# Nanobody mutations at a mixed polar and apolar site on a HIT domain protein

The site on this HIT domain-containing protein from an Acidobacteriota bacterium posed a problem of mixed chemistry. Its helices and neighbouring strand presented hydrophobic side chains among acidic, basic and amide groups, which are costly to bury without a partner. All structures and effects below were computed, and none was confirmed by experiment.

Target sequence: MSCELCDALQRTGDLVFEDDHTAVVLHNDWSIRGHAMIVAKRHVENSSDLAEDEWLHFTRVWHRAERVLIELTNADRVIALKLGLKTPHLHVHLYPVSKTATREDVFSIINVQTQVPRDEGLVLDTARRLNEHSFGHGPIRNHS

Starting nanobody (VHH): EVQLVESGGGLVQAGGSLRLSCVASGIDVSKHIMAWYRQPPGNERDWVATIGPKGTNYADSVKGRFTVSRDNAKNTLYLQMNSLEPEDTATYYCWDNLRNIWGQGTLVTVSS

Predicted structure:
Amino acid sequence: MSCELCDALQRTGDLVFEDDHTAVVLHNDWSIRGHAMIVAKRHVENSSDLAEDEWLHFTRVWHRAERVLIELTNADRVIALKLGLKTPHLHVHLYPVSKTATREDVFSIINVQTQVPRDEGLVLDTARRLNEHSFGHGPIRNHS
Amino acid sequence: EVQLVESGGGLVQAGGSLRLSCVASGIDVSKHIMAWYRQPPGNERDWVATIGPKGTNYADSVKGRFTVSRDNAKNTLYLQMNSLEPEDTATYYCWDNLRNIWGQGTLVTVSS
Repeated sequence: MSCELCDALQRTGDLVFEDDHTAVVLHNDWSIRGHAMIVAKRHVENSSDLAEDEWLHFTRVWHRAERVLIELTNADRVIALKLGLKTPHLHVHLYPVSKTATREDVFSIINVQTQVPRDEGLVLDTARRLNEHSFGHGPIRNHS
Repeated sequence: EVQLVESGGGLVQAGGSLRLSCVASGIDVSKHIMAWYRQPPGNERDWVATIGPKGTNYADSVKGRFTVSRDNAKNTLYLQMNSLEPEDTATYYCWDNLRNIWGQGTLVTVSS
């Protein structure tokens, strides 16, 4: 059985950010505006399976993605969720939410009990903003 | 190897039109998020327009005047610039988001 995230990493048009270790995708089906995933490029199941360098890099990309998502969606929080039960490939879901969101609201979002249209303008803006703040001339940039 | 080559820049009078081209190699423009940026003389590079597989977006300063598009058969990105103003004078760059690769730029000068 193939890994859905390994396959998604091969479809470069779905990625809003990619470097040597990490990719960012905005989810195809949104339970909330701006639902994104931070995906490890190497197929490992848990964060502790990454080497220290890989993990530090993964968290730096996550840190940047959170800031960009907050700015673009006007969210107050980003809920992070690591499950990996159905797709055992390291990824973290990011859900931008208002600080007024209740616990029930968050669980409805996570359980896909809400749906909002995917906003392609937001996808394009997220891609641009992540790469404007990237390490465009650092050792981790995928650069010619 | 990914390469982006812009062309079509030149001198144009205010109110005029110009179409820039960006020929890509090493990537499939139909599957990439790509953008146009511009760098006015003495200033930093500013975003102009973005095109992805499913949509486009524009900076407020160019909405309604500029259109980004692509020709997948020619693997080429275009920027149609209408109603040009002197403030549009800049070197225009094509950019591939995922690879963070820039072309060498093409100069557009808009005279009053």

Numbering is sequential along each chain and follows no antibody scheme. Each step mutated the incumbent, the best binder up to that point.

## 1. Thr56Leu, Leu98Asn and Ile101Ser

In the model, Thr56Leu, Leu98Asn and Ile101Ser left the binder better at binding the target, and all were carried forward. In CDR3, Leu98 had rested against target Thr12, Leu15 and Phe17, whereas Asn98 hydrogen-bonded to the backbone of Thr12 and Leu15, a role suited to an amide. Position 56 only grazed target Leu124, and position 101 made no consistent contact. Binder Tyr37 and Trp95 exchanged target Arg128 for Phe135, and Tyr37 lost its hydrogen bond to Glu132. No single mutation could be credited.

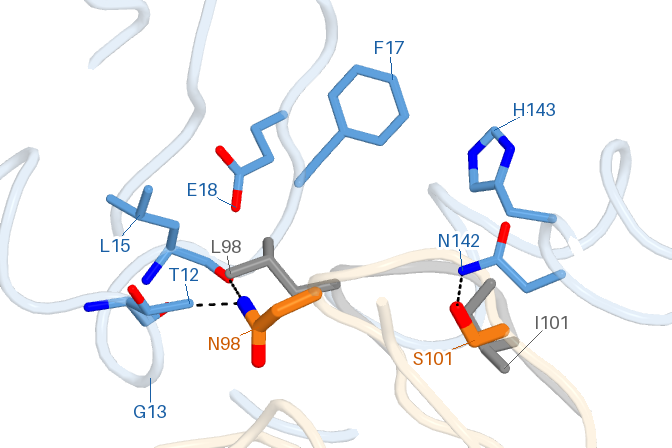
Leu98Asn and Ile101Ser with target Thr12, Leu15 and Phe17, showing old side chains in gray, new ones in orange and target residues in blue. Here and below, any dashes link polar atoms that lie close in one sampled model; the discussion ignores those that don't recur across predictions.

## 2. Asn97Leu

Introducing Asn97Leu increased predicted affinity, and this variant became the incumbent. In CDR3, Asn97 had hydrogen-bonded to target Asn131 and the Val16 backbone. Leucine instead lay against Ala127 and Asn131, suggesting that apolar coverage of this helix face was worth more than those bonds.

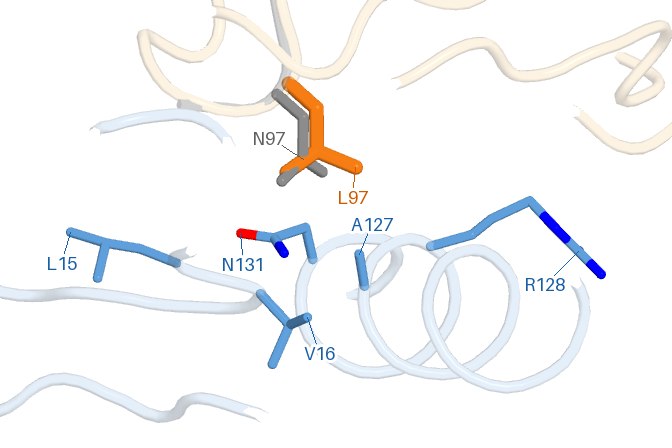
Asn97Leu with target Val16, Ala127 and Asn131.

## 3. Lys31Tyr, Lys54Tyr and Leu97Ile

The combination of Lys31Tyr, Lys54Tyr and Leu97Ile reduced modelled binding and was discarded. In CDR2, Lys54 had formed a salt bridge with target Asp14, which tyrosine replaced with a hydrogen bond and packing. Tyr31 kept the CDR1 backbone hydrogen bond to target Gly13, and Ile97 added contact with target Arg128. The lost charge pair was a plausible cause, although it was not isolated.

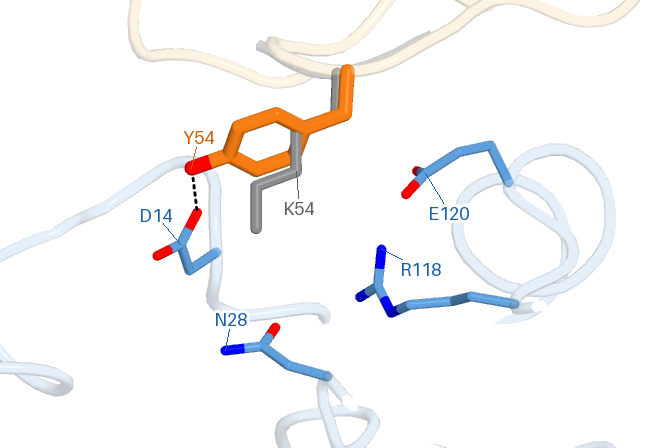
Lys54Tyr with target Asp14, Arg118 and Glu120.

## 4. Leu56Gly

In the Leu56Gly variant, the predicted interaction was greatly weakened, and leucine was retained. The contacts did not explain this: both residues only brushed target Leu124, and binder Asn57 even gained contacts with Gly121 and Leu124. Glycine may have made CDR2 too flexible.

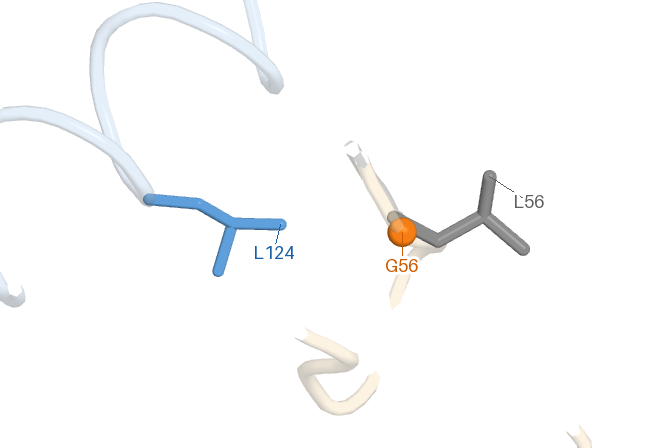
Leu56Gly with target Leu124.

## 5. Lys31Thr, Thr50Leu and Leu97Val

Applied together, Lys31Thr, Thr50Leu and Leu97Val were roughly neutral for computed binding, so the incumbent stood. Thr31 kept the backbone bond to target Gly13, and Val97 still covered Ala127 and Asn131. Leu50 in CDR2 reached target Arg128 as well as Leu124, while binder Trp95 lost Phe135. The changes were either individually minor or offset one another.

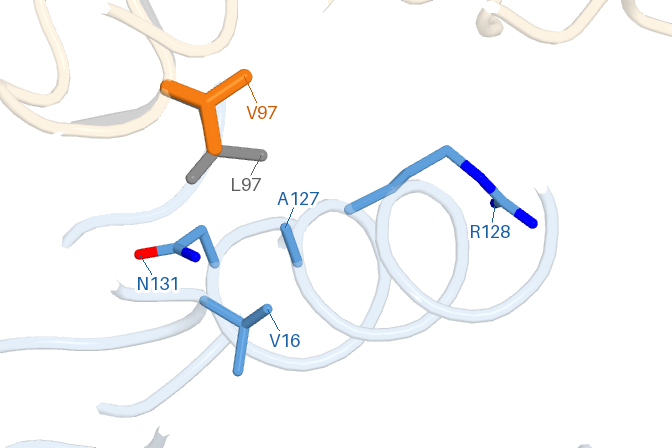
Leu97Val with target Ala127 and Asn131.

## 6. His32Val, Ile33Val and Asn100Asp

Predicted binding fell sharply after His32Val, Ile33Val and Asn100Asp, which were rejected. The variant could not be placed reliably on the target. In the incumbent, CDR1 His32 met target Thr12, Ile33 bridged Gly13 and Leu124, and CDR3 Asn100 skimmed Ser134. Shortening both CDR1 side chains may have loosened the fit, but the added charge could also have contributed.

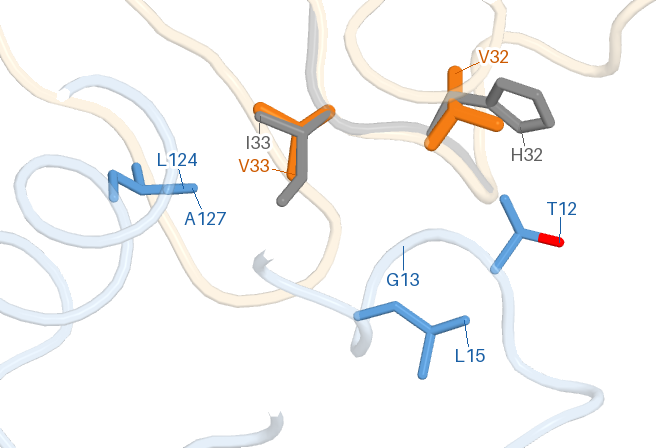
Ile33Val and His32Val laid onto the incumbent's pose, with target Thr12, Gly13 and Leu124.

## 7. Arg99Ser

In the model, Arg99Ser left the binder far worse at binding, and it was dropped. Arg99 in CDR3 had formed a salt bridge with Glu18 on the target's strand. Serine is short and uncharged, and the variant had no dependable binding geometry, suggesting that this charge pair helped anchor the loop.

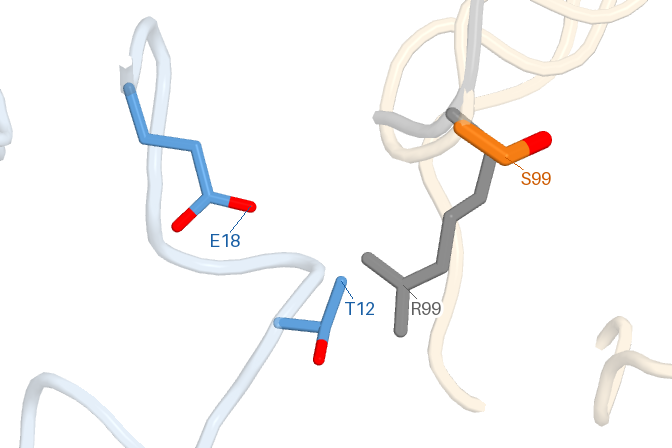
Arg99Ser laid onto the incumbent's pose, with target Thr12 and Glu18.

## 8. Pro53Tyr

Introducing Pro53Tyr greatly decreased predicted affinity, so proline stayed. Pro53 in CDR2 had sat against target Gly13, whereas the variant's position was uncertain. A compact, rigid residue probably suited this close approach to the target backbone, and tyrosine both added bulk and removed proline's restraint on the loop.

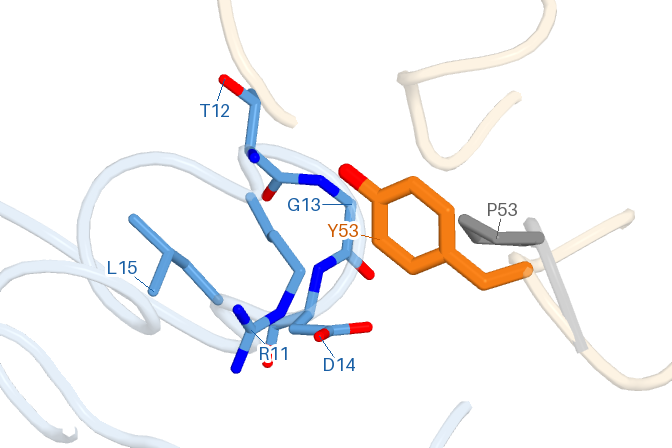
Pro53Tyr laid onto the incumbent's pose, with target Thr12, Gly13 and Asp14.

## 9. His32Thr, Pro53Leu and Arg99Lys

The combination of His32Thr, Pro53Leu and Arg99Lys severely reduced modelled binding and was discarded. The original residues had engaged target Thr12, Gly13 and Glu18, respectively, and no credible complex emerged for the variant. Lysine preserved the positive charge, but the accompanying mutations obscured whether it could replace arginine.

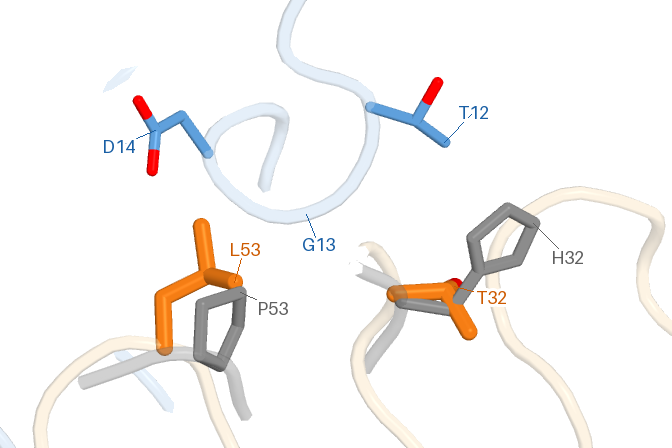
Pro53Leu and His32Thr laid onto the incumbent's pose, with target Thr12, Gly13 and Asp14.

## 10. Pro53Leu, Lys54Asn and Asn57Ser

With Pro53Leu, Lys54Asn and Asn57Ser in CDR2, the predicted interaction was much weaker, and none was kept. Leu53 still touched target Gly13, and Ser57 retained the hydrogen bond to Asp125 but lost Gly121. Asn54 stayed against target Glu120 without bridging to Asp14. Both the missing charge and the missing proline could have contributed.

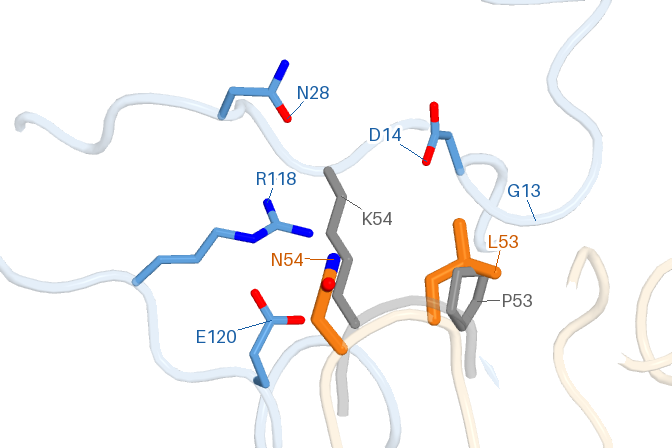
Lys54Asn and Pro53Leu with target Gly13, Asp14 and Glu120.

## 11. Lys54Gln

Applied alone, Lys54Gln strongly disfavored computed binding and was rejected. Glutamine kept contact with target Glu120 and removed a like-charge approach to Arg118, but it gave up the salt bridge to Asp14. This single mutation implied that the attraction outweighed the repulsion, consistent with the earlier neutral replacements.

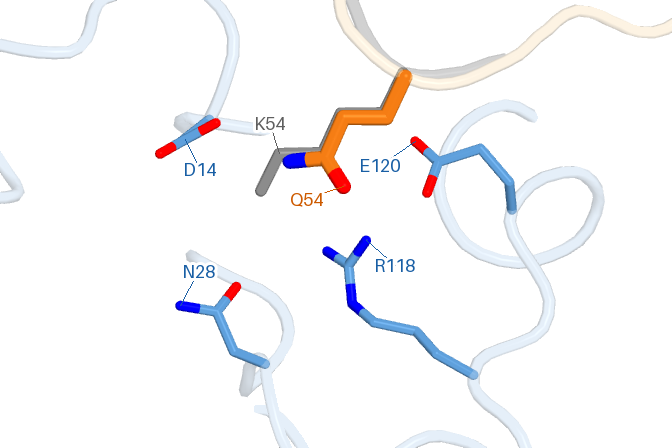
Lys54Gln with target Asp14, Arg118 and Glu120.

## 12. Thr50Tyr, Pro53Tyr and Lys54Asp

Predicted binding dropped steeply after Thr50Tyr, Pro53Tyr and Lys54Asp, leaving the incumbent in place. The variant's orientation was unresolved. Aspartate would bring negative charge near target Asp14 and Glu120, and Tyr50 would add bulk where threonine had met Leu124. Pro53Tyr had been highly damaging alone, so these other effects remained uncertain.

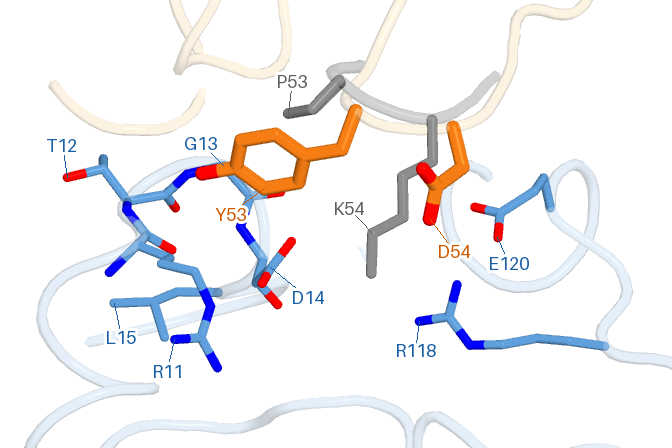
Lys54Asp and Pro53Tyr laid onto the incumbent's pose, with target Gly13, Asp14 and Glu120.

## 13. Lys31Gln

In the model, Lys31Gln left the binder about as good at binding as before, and it was not adopted. The hydrogen bond to target Gly13 persisted, as it had with tyrosine and threonine. Because it joined backbone to backbone, the side chain probably mattered little. Framework Arg45 gained contact with target Ile140 without evident benefit.

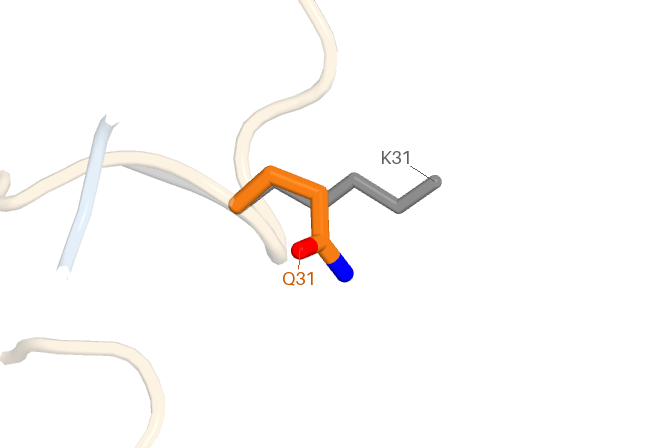
Lys31Gln, with no target residue close enough to be drawn.

## 14. Gly52Arg, Pro53Leu and Lys54Thr

Introducing Gly52Arg, Pro53Leu and Lys54Thr greatly lowered predicted affinity, and all were discarded. No trustworthy arrangement of the chains was obtained. Gly52 had lightly contacted target Leu124, where arginine may have crowded the loop. The variant also lacked the proline against target Gly13 and the lysine paired with Asp14, so the causes could not be separated.

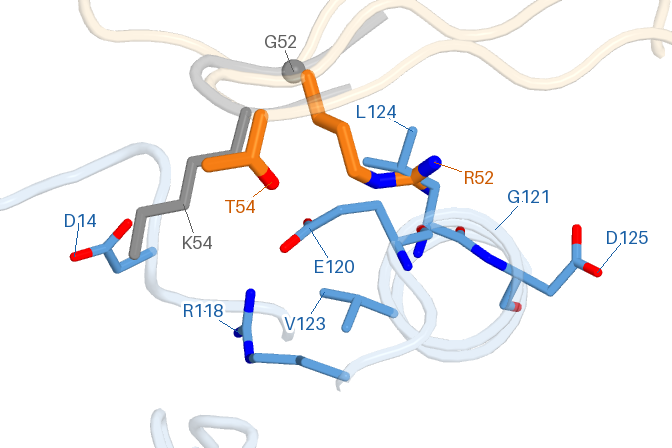
Lys54Thr and Gly52Arg laid onto the incumbent's pose, with target Asp14, Glu120 and Leu124.

## 15. Ile33Val, Leu97Gln and Asn98Thr

The combination of Ile33Val, Leu97Gln and Asn98Thr sharply reduced modelled binding and was rejected. Its placement on the target was unreliable. Valine shortened the side chain facing target Gly13 and Leu124, and glutamine restored polarity beside Ala127. Threonine may have been too short to reproduce Asn98's bonds to the target backbone. Any of these could have contributed.

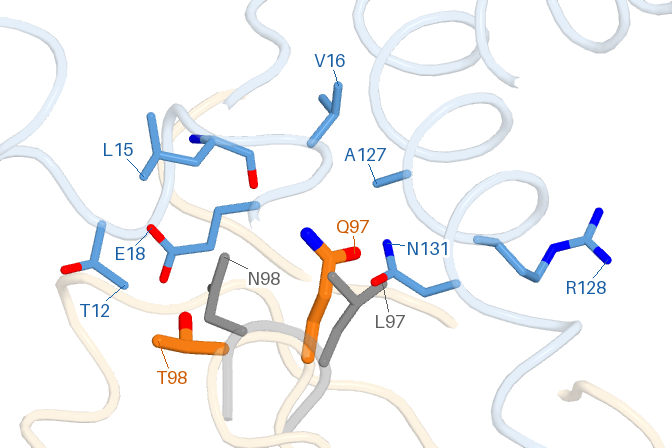
Asn98Thr and Leu97Gln laid onto the incumbent's pose, with target Thr12, Leu15, Ala127 and Asn131.

## What the target wants from a binder

The best design came from step 2 and carried Thr56Leu, Asn97Leu, Leu98Asn and Ile101Ser. Its predicted binding was far better than that of the starting nanobody, and its interface was modelled with confidence.

Final sequence: EVQLVESGGGLVQAGGSLRLSCVASGIDVSKHIMAWYRQPPGNERDWVATIGPKGLNYADSVKGRFTVSRDNAKNTLYLQMNSLEPEDTATYYCWDLNRNSWGQGTLVTVSS

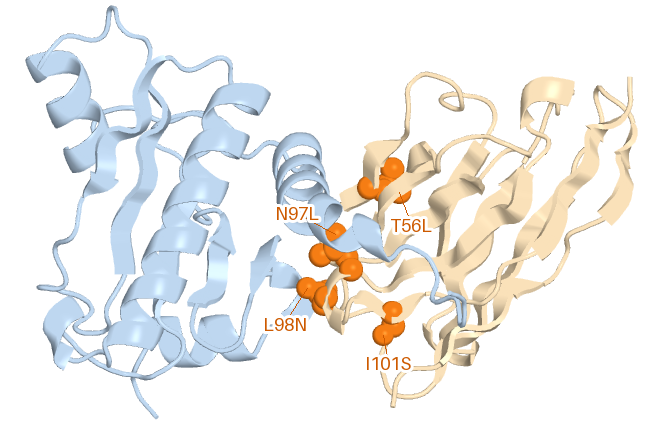
The final complex, with the target in pale blue, the binder in pale orange and side chains differing from the start as orange spheres.

The predictions favored positive side chains at binder positions 54 and 99, paired with target Asp14 and Glu18. They also favored proline at 53 against target Gly13, and an aliphatic residue at 97, with leucine best supported, over Ala127 and Asn131. An amide at 98 suited the backbone of target Thr12 and Leu15, although its benefit was never isolated.

Around these positions, binder His32 met target Thr12, Ile33 and Thr50 covered Leu124, and Asn57 hydrogen-bonded to Asp125. The aromatic binder residues Tyr37, Trp95 and Trp102 gathered at target Phe135, while Trp47 met Arg128 and Tyr93 met Pro139. Position 31 contributed through its backbone and tolerated glutamine.

The predictions argued against removing either positive charge, placing a bulky residue at 53 or putting glycine at 56. Shortening positions 32 and 33 was also disfavored, but that evidence came only from combined mutations.